Side-chain replacements in a minibinder directed at peptide deformylase

The target was bacterial peptide deformylase, with the sequence: MVHCRQQKKSTITEDVLRDIPMSIQRIYQYPEPVLRQKTEKIATFDNGLAQLVEDMAETMYDAPGIGLAAPQIGKSIKLIVVDISEDKEGEKKFMPLVNPEIVAHEGNQIDEEGCLSVPELTANVKRYQKVTVAYQDLQGQAHELSTENRFAVVLQHEIDHLNGILFIDHLSPLKRNLYKKKVKKWLEK

The starting minibinder had the sequence: SEEEEDREIRERLREILATPATEEDAEYLIRLRSRMKGKSEEARKLLRDAVEKYWRKGLLKPFF

This is the structural model for those sequences.
Amino acid sequence: MVHCRQQKKSTITEDVLRDIPMSIQRIYQYPEPVLRQKTEKIATFDNGLAQLVEDMAETMYDAPGIGLAAPQIGKSIKLIVVDISEDKEGEKKFMPLVNPEIVAHEGNQIDEEGCLSVPELTANVKRYQKVTVAYQDLQGQAHELSTENRFAVVLQHEIDHLNGILFIDHLSPLKRNLYKKKVKKWLEK
Amino acid sequence: SEEEEDREIRERLREILATPATEEDAEYLIRLRSRMKGKSEEARKLLRDAVEKYWRKGLLKPFF
Repeated sequence: MVHCRQQKKSTITEDVLRDIPMSIQRIYQYPEPVLRQKTEKIATFDNGLAQLVEDMAETMYDAPGIGLAAPQIGKSIKLIVVDISEDKEGEKKFMPLVNPEIVAHEGNQIDEEGCLSVPELTANVKRYQKVTVAYQDLQGQAHELSTENRFAVVLQHEIDHLNGILFIDHLSPLKRNLYKKKVKKWLEK
Repeated sequence: SEEEEDREIRERLREILATPATEEDAEYLIRLRSRMKGKSEEARKLLRDAVEKYWRKGLLKPFF
């Protein structure tokens, strides 16, 4: 059994930081209000942010998924993590994007999406085929990333979460209302 | 009981992992993800393995 332990002195020591237990976060699910809340830009780039990113990545891979936005774990801030592993059977690699924003786009594509926060639903969603995303790294340095196809879908999906948007919002009113009724029935118990 | 449900989930996932991929099982995996609250780490690992198997077969897209 693995225990999450707080270190007594500080969150930053040489060996203790390397041994920080992974903390699997709760993933909030539609229609929980945090998924619709306004998010704040991150202005402080410290070890707390780095720890949160590690927790998000572990939560994402445990679920399992290939993307996760901070609102999905109850934090109303502009932070996402995405899987960038090249080999499905190899070592997992992820990328944090702080304050990400789509600044350019081109074309369209349709891809099937599912969301860790939208249980028992997948659907085809129309997205931009190519996007340019402005973001900051964990040191607050500005970057741009241009990408296309499936990775562009993942980035658009996660950035939507930071604007309180779920992929069901892109579906026809009929499909969206059917899902809303389905969820209402589950919650009646 | 939750322990009984956890065992049934693990058995179903082991069968899914041991047999050819099907669309019916892909739909089960989608539904199962929302039922994993409180389930054992073994059940969670089996689900991860099954979802990855179905990603490779093209019957299930990864979740975001």

All structures and effects on binding described here were computed, not measured.

The first step was the binder replacement I30→F, in helix 2, where isoleucine lay against target E120. Predicted binding was improved, and the variant became the parent for the next step. The phenylalanine reached target L121 and T122 as well as E120, and binder R31 gained a salt bridge to E120. The larger ring probably covered this loop more fully.

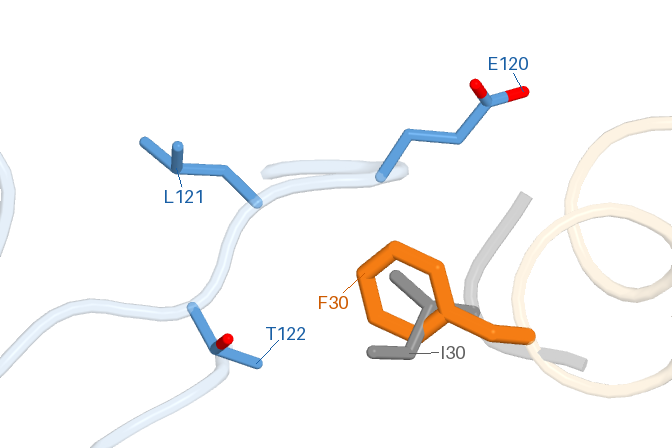
I30→F beside target E120, L121 and T122, with the old side chain gray, the new one orange and target residues blue. Here and below, any dashes link polar atoms that lie close in one sampled model; a bond that most other predictions lack is treated as absent in the text.

In helix 3, R48→Y replaced an arginine that formed a salt bridge with target D62 and rested against D62 and P64. The replacement was predicted to be strongly deleterious and was discarded. No reliable pose was obtained, so the loss of the charge pair was a plausible cause but could not be traced structurally.

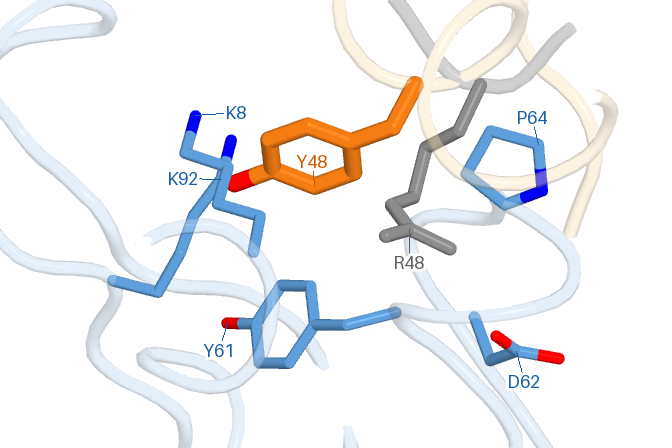
R48→Y with target Y61, D62 and P64.

P62→F altered the binder's C-terminal loop, where proline contacted target I66. Predicted binding was greatly reduced, and proline was retained. The phenylalanine only grazed target E112, G114 and R150, and the binder shifted, losing the contacts of F30 with target E120 and L121 and the salt bridge from R31. A compact, rigid residue may have been needed to seat the loop.

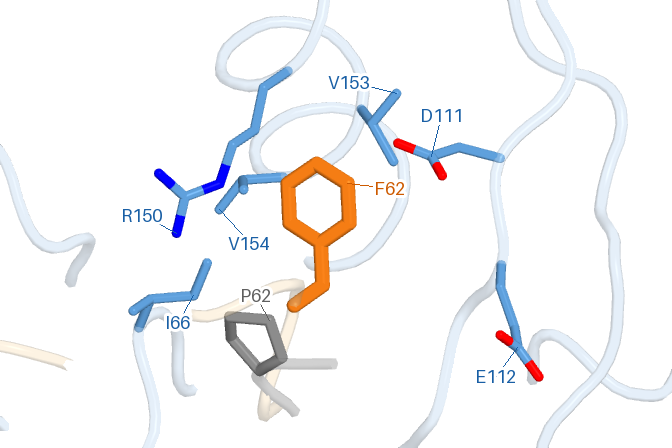
P62→F with target I66, E112 and R150.

The adjacent replacement, F63→Q, removed a ring that touched target G114, C115, L116 and T122, at a position whose backbone was hydrogen-bonded to that of target I66. This was predicted to be beneficial and was carried forward. Glutamine preserved the backbone bond and the G114 and L116 contacts, and added a hydrogen bond to the C115 backbone. A slimmer, more flexible side chain may have fitted more easily here.

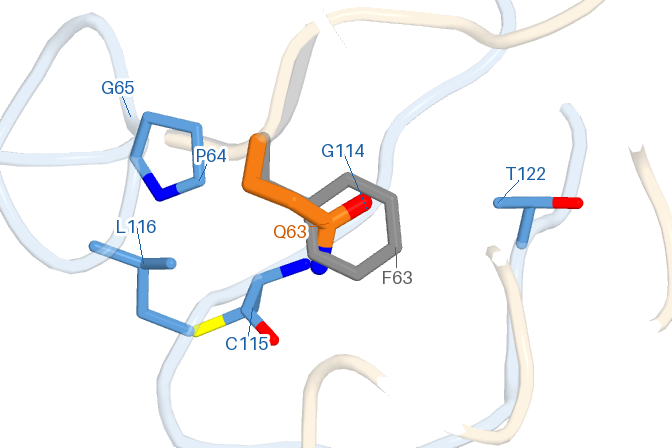
F63→Q with target G114, C115, L116 and T122.

F64→H changed the binder's terminal residue, which sat among target I66, E113, V153, V154 and H157 and made backbone hydrogen bonds to G114 and L116. Predicted binding was reduced, so the parent stood. Histidine kept the G114 bond and the contacts with V153, V154 and H157, but lost the rest. Its smaller, more polar ring probably suited this largely hydrophobic pocket less well.

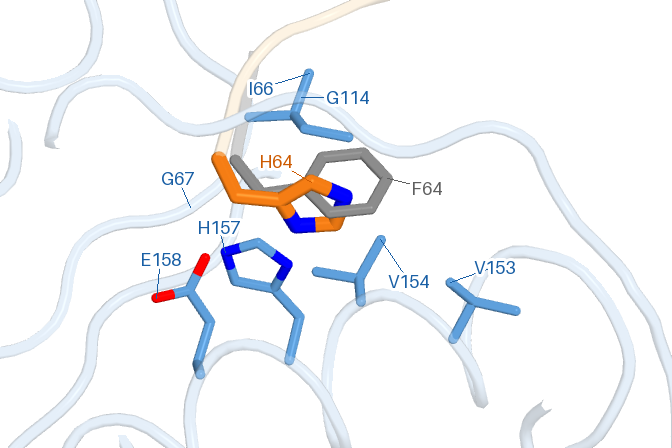
F64→H among target I66, G114, V153, V154 and H157.

R56→K exchanged one basic residue for another in helix 3, where arginine touched target K88 and E89 and formed a salt bridge with the latter. The effect was predicted to be neutral, and arginine stayed. Lysine maintained the salt bridge and the K88 contact, suggesting that either cation could serve.

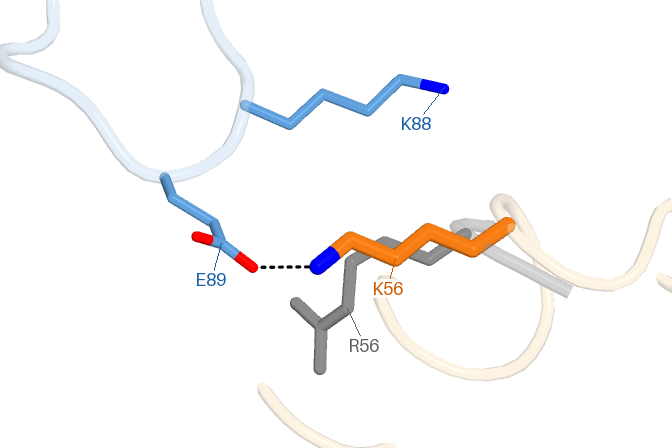
R56→K beside target K88 and E89.

The next step combined R48→H with F64→Y. In the parent, the arginine paired with target D62, while the phenylalanine occupied the pocket lined by target I66, V153 and H157. Together the replacements were predicted to be very harmful, and neither was kept. Tyrosine retained the pocket contacts and added target G67. Histidine still touched target D62 and P64 and bonded to the Y61 backbone, but made no salt bridge. Binder R44 also lost its bridge to D62, and binder Q63 its bond to target C115. Weaker charge pairing would agree with the R48→Y result, although the tyrosine could have contributed.

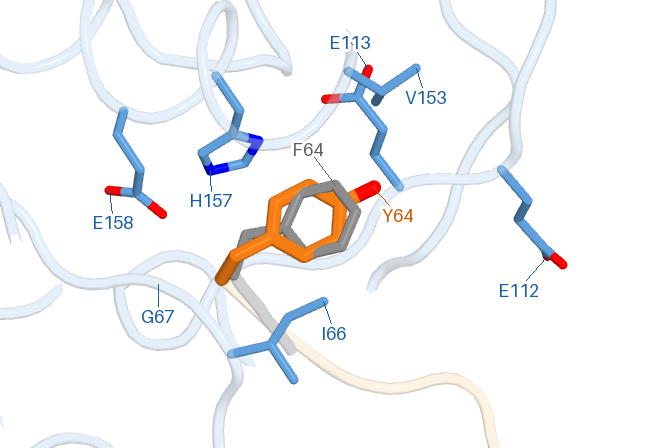
F64→Y among target I66, G67, E113, V153 and H157.

Back in helix 2, R35→K replaced an arginine that formed a salt bridge with target E120. Predicted binding was essentially unchanged, and the parent was retained. Lysine made only marginal contact with E120, which implied that this particular bridge added little.

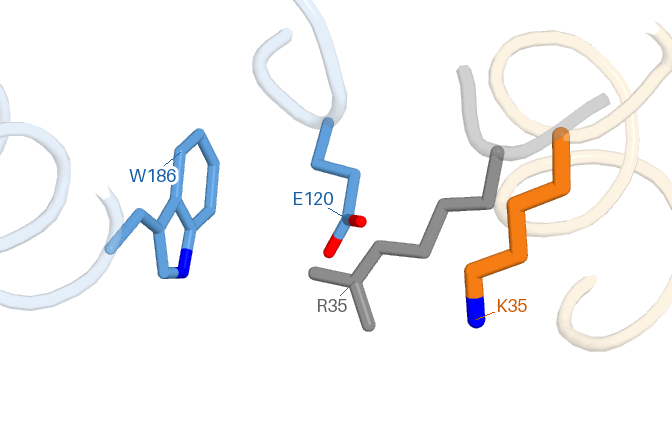
R35→K with target E120 and W186.

K37→Q lay in the loop between binder helices 2 and 3, where lysine had no persistent contact with the target. Predicted binding was greatly improved, and this variant became the parent. Glutamine rested against target I27 and hydrogen-bonded to its backbone, although binder E52 lost its salt bridge to target K92. The neutral amide appeared to give a previously unengaged position its own attachment point.

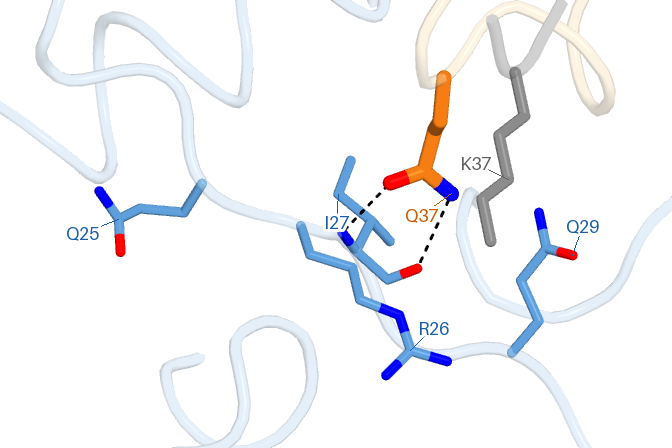
K37→Q with target Q25, R26, I27 and Q29.

E52→L then removed a helix 3 glutamate that only brushed target K88 and K92 in this parent. The replacement was predicted to be strongly deleterious and was dropped. Leucine found no lasting partner, binder R48 came close to the like-charged target K92, and binder Q37 lost its hydrogen bond to target I27. The glutamate's sparse contacts did not explain so large an effect, though its charge may have offset the basic residues nearby.

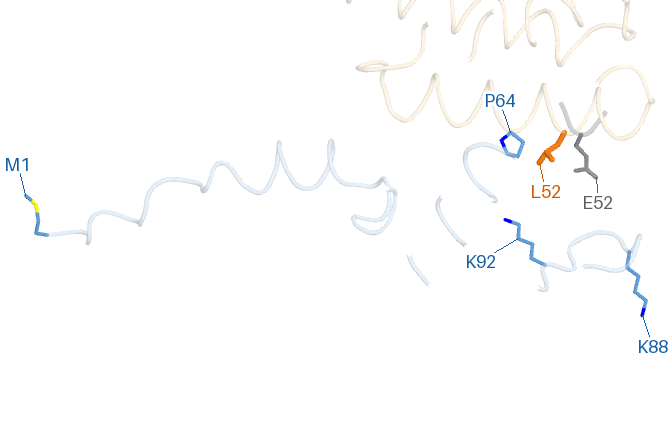
E52→L with target P64, K88 and K92.

With P62→W, the binder proline that lay against target I66 was varied again. Predicted binding was sharply reduced, leaving the parent in place. Tryptophan touched both I66 and P64 of the target, while P64 lost contact with binder W55 and gained it with binder L47. As with phenylalanine, added bulk or the loss of proline's backbone constraint may have been responsible.

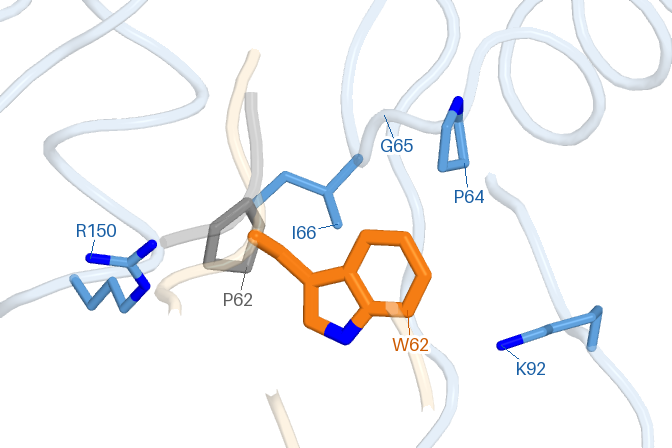
P62→W with target P64, G65 and I66.

W55→R replaced the helix 3 tryptophan that leaned on target P64. This was predicted to be harmless but offered no clear gain, and was not adopted. Arginine formed a salt bridge with target D87 instead, so one interaction seemingly compensated for the other.

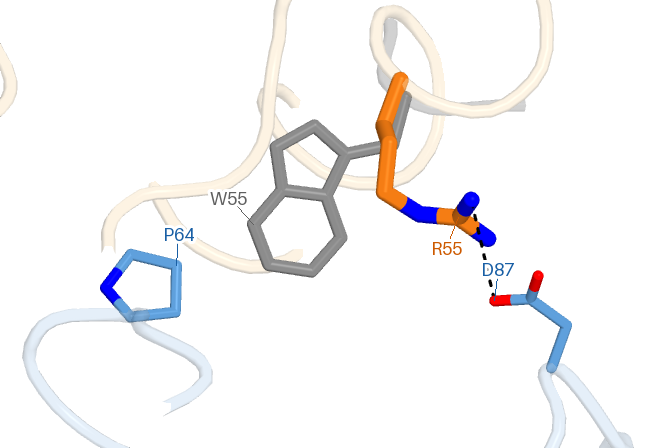
W55→R with target P64 and D87.

Q63→N shortened the binder amide that bonded to the backbone of target C115 and touched L116. Predicted binding was about the same, and glutamine remained. Asparagine kept the hydrogen bonds to target I66 and C115 and lay against G114, C115 and L116, although binder F64 lost its backbone bond to L116. The site apparently accepted either length.

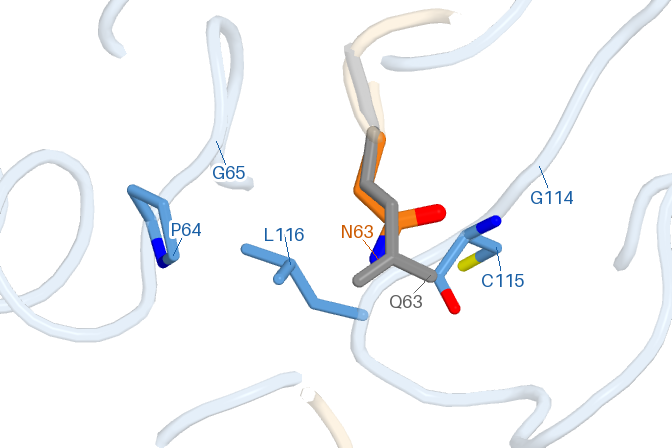
Q63→N with target G114, C115 and L116.

Two helix 3 replacements, E41→D and L47→Y, were made together. The glutamate had no stable target contact, and the leucine scarcely reached target A63 and P64. The pair was predicted to be helpful, and both entered the parent. Aspartate likewise had no partner, whereas tyrosine settled against P64. Elsewhere, binder R33 gained contact with target L116 and a hydrogen bond to its backbone, binder Q63 lost its L116 contact, and binder E52 regained its bridge to target K92. Fuller coverage of P64 was a plausible explanation, but neither replacement was tested alone.

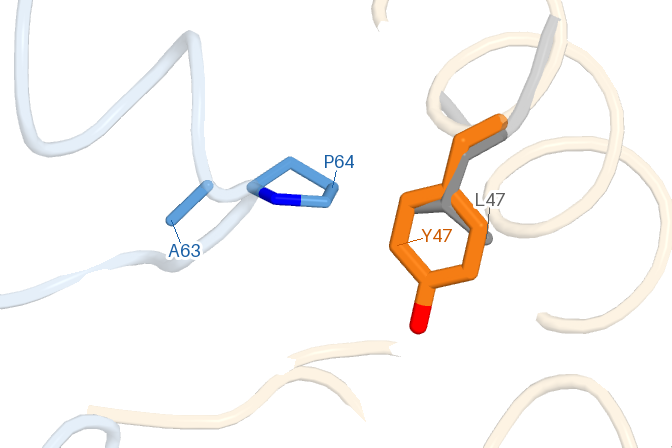
L47→Y beside target A63 and P64.

Y47→W enlarged the ring that now rested on target P64. Predicted binding was greatly reduced, and tyrosine was kept. Tryptophan contacted both A63 and P64, but binder R33 switched its hydrogen bonding from target L116 to the backbones of those two residues. Binder R44 also packed less closely with target D62, and binder E52 lost its salt bridge. The bulkier indole seemed to disturb the surrounding interactions.

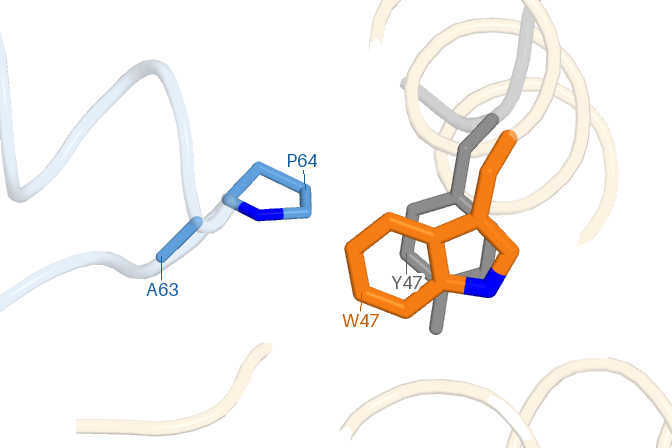
Y47→W beside target A63 and P64.

R44→Y replaced the other helix 3 arginine that lay against target D62 and formed a salt bridge with it. This step was predicted to be very harmful and was not retained. Tyrosine touched target H3 instead, and binder Q37 lost its packing against target I27. The likely cost was the missing positive charge beside D62.

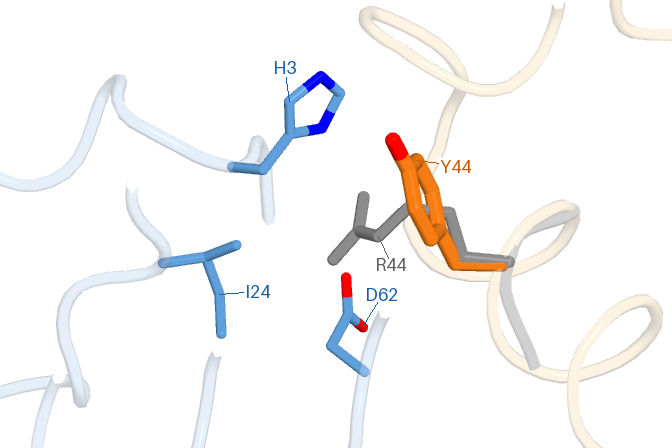
R44→Y with target H3, I24 and D62.

Q37→L and R44→M were introduced together, replacing the glutamine bonded to the backbone of target I27 and the arginine paired with target D62. Predicted binding was much reduced, and both were discarded. Leucine made no consistent contact, and methionine hardly reached D62. Neither nonpolar side chain could reproduce the original polar interaction, which probably explained the result, although their shares could not be separated.

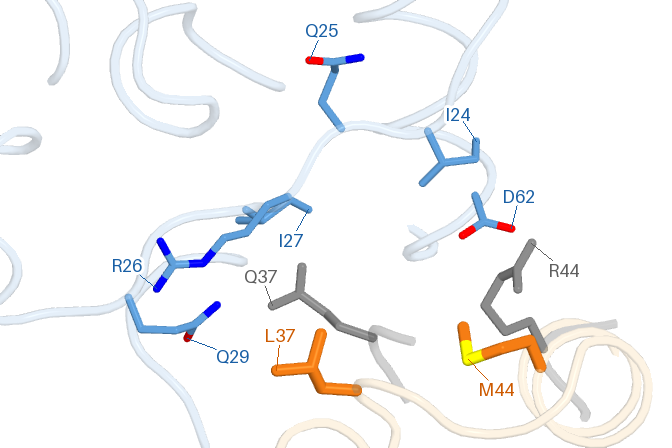
Q37→L and R44→M with target Q25, R26, I27 and D62.

Q63→M removed the binder amide that touched target G114 and hydrogen-bonded to the C115 backbone. The replacement was predicted to be neutral, and the parent was kept. Methionine preserved the backbone bond to target I66 and contacted G114 and L116 without bonding to C115. That bond therefore seemed dispensable, and the advantage over phenylalanine more likely came from shedding the bulky ring.

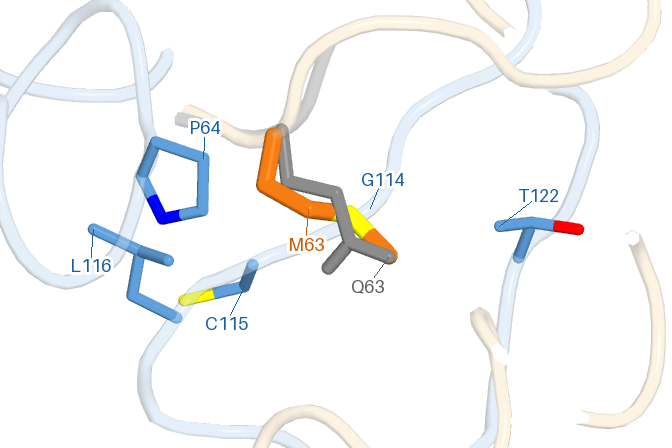
Q63→M with target G114, C115 and L116.

The best design overall carried I30→F, K37→Q, E41→D, L47→Y and F63→Q. Its interface was modelled with confidence, and its predicted binding was greatly improved over the start. Its sequence was: SEEEEDREIRERLREILATPATEEDAEYLFRLRSRMQGKSDEARKLYRDAVEKYWRKGLLKPQF

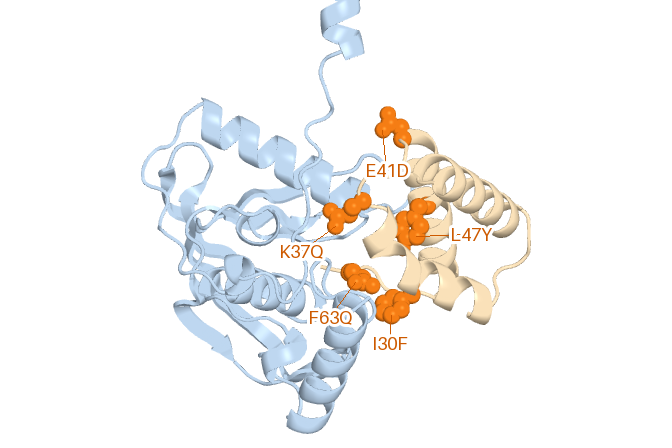
The final complex, with the target pale blue, the binder pale orange and side chains that differ from the start as orange spheres.

Taken together, the predictions favored a binder whose C-terminal loop made backbone hydrogen bonds to target I66, G114 and L116. In that loop they favored proline over large aromatics at position 62, a non-aromatic residue such as glutamine, asparagine or methionine at 63, and phenylalanine over histidine at 64, in the pocket formed by target I66, V153, V154 and H157. Elsewhere on the binder they favored phenylalanine at 30, against target E120 to T122, and glutamine at 37, within reach of the target I27 backbone.

Along binder helix 3, the preferred arrangement had arginines at 44 and 48 facing target D62, glutamate at 52 near target K92, and tyrosine at 47 over target P64, the last assessed only alongside aspartate at 41. Binder positions 35, 55 and 56 tolerated the replacements tried. The changes to avoid, according to the predictions, were removing the charges at 44, 48 or 52 and placing tryptophan at 47 or 62, even though it touched more of the target.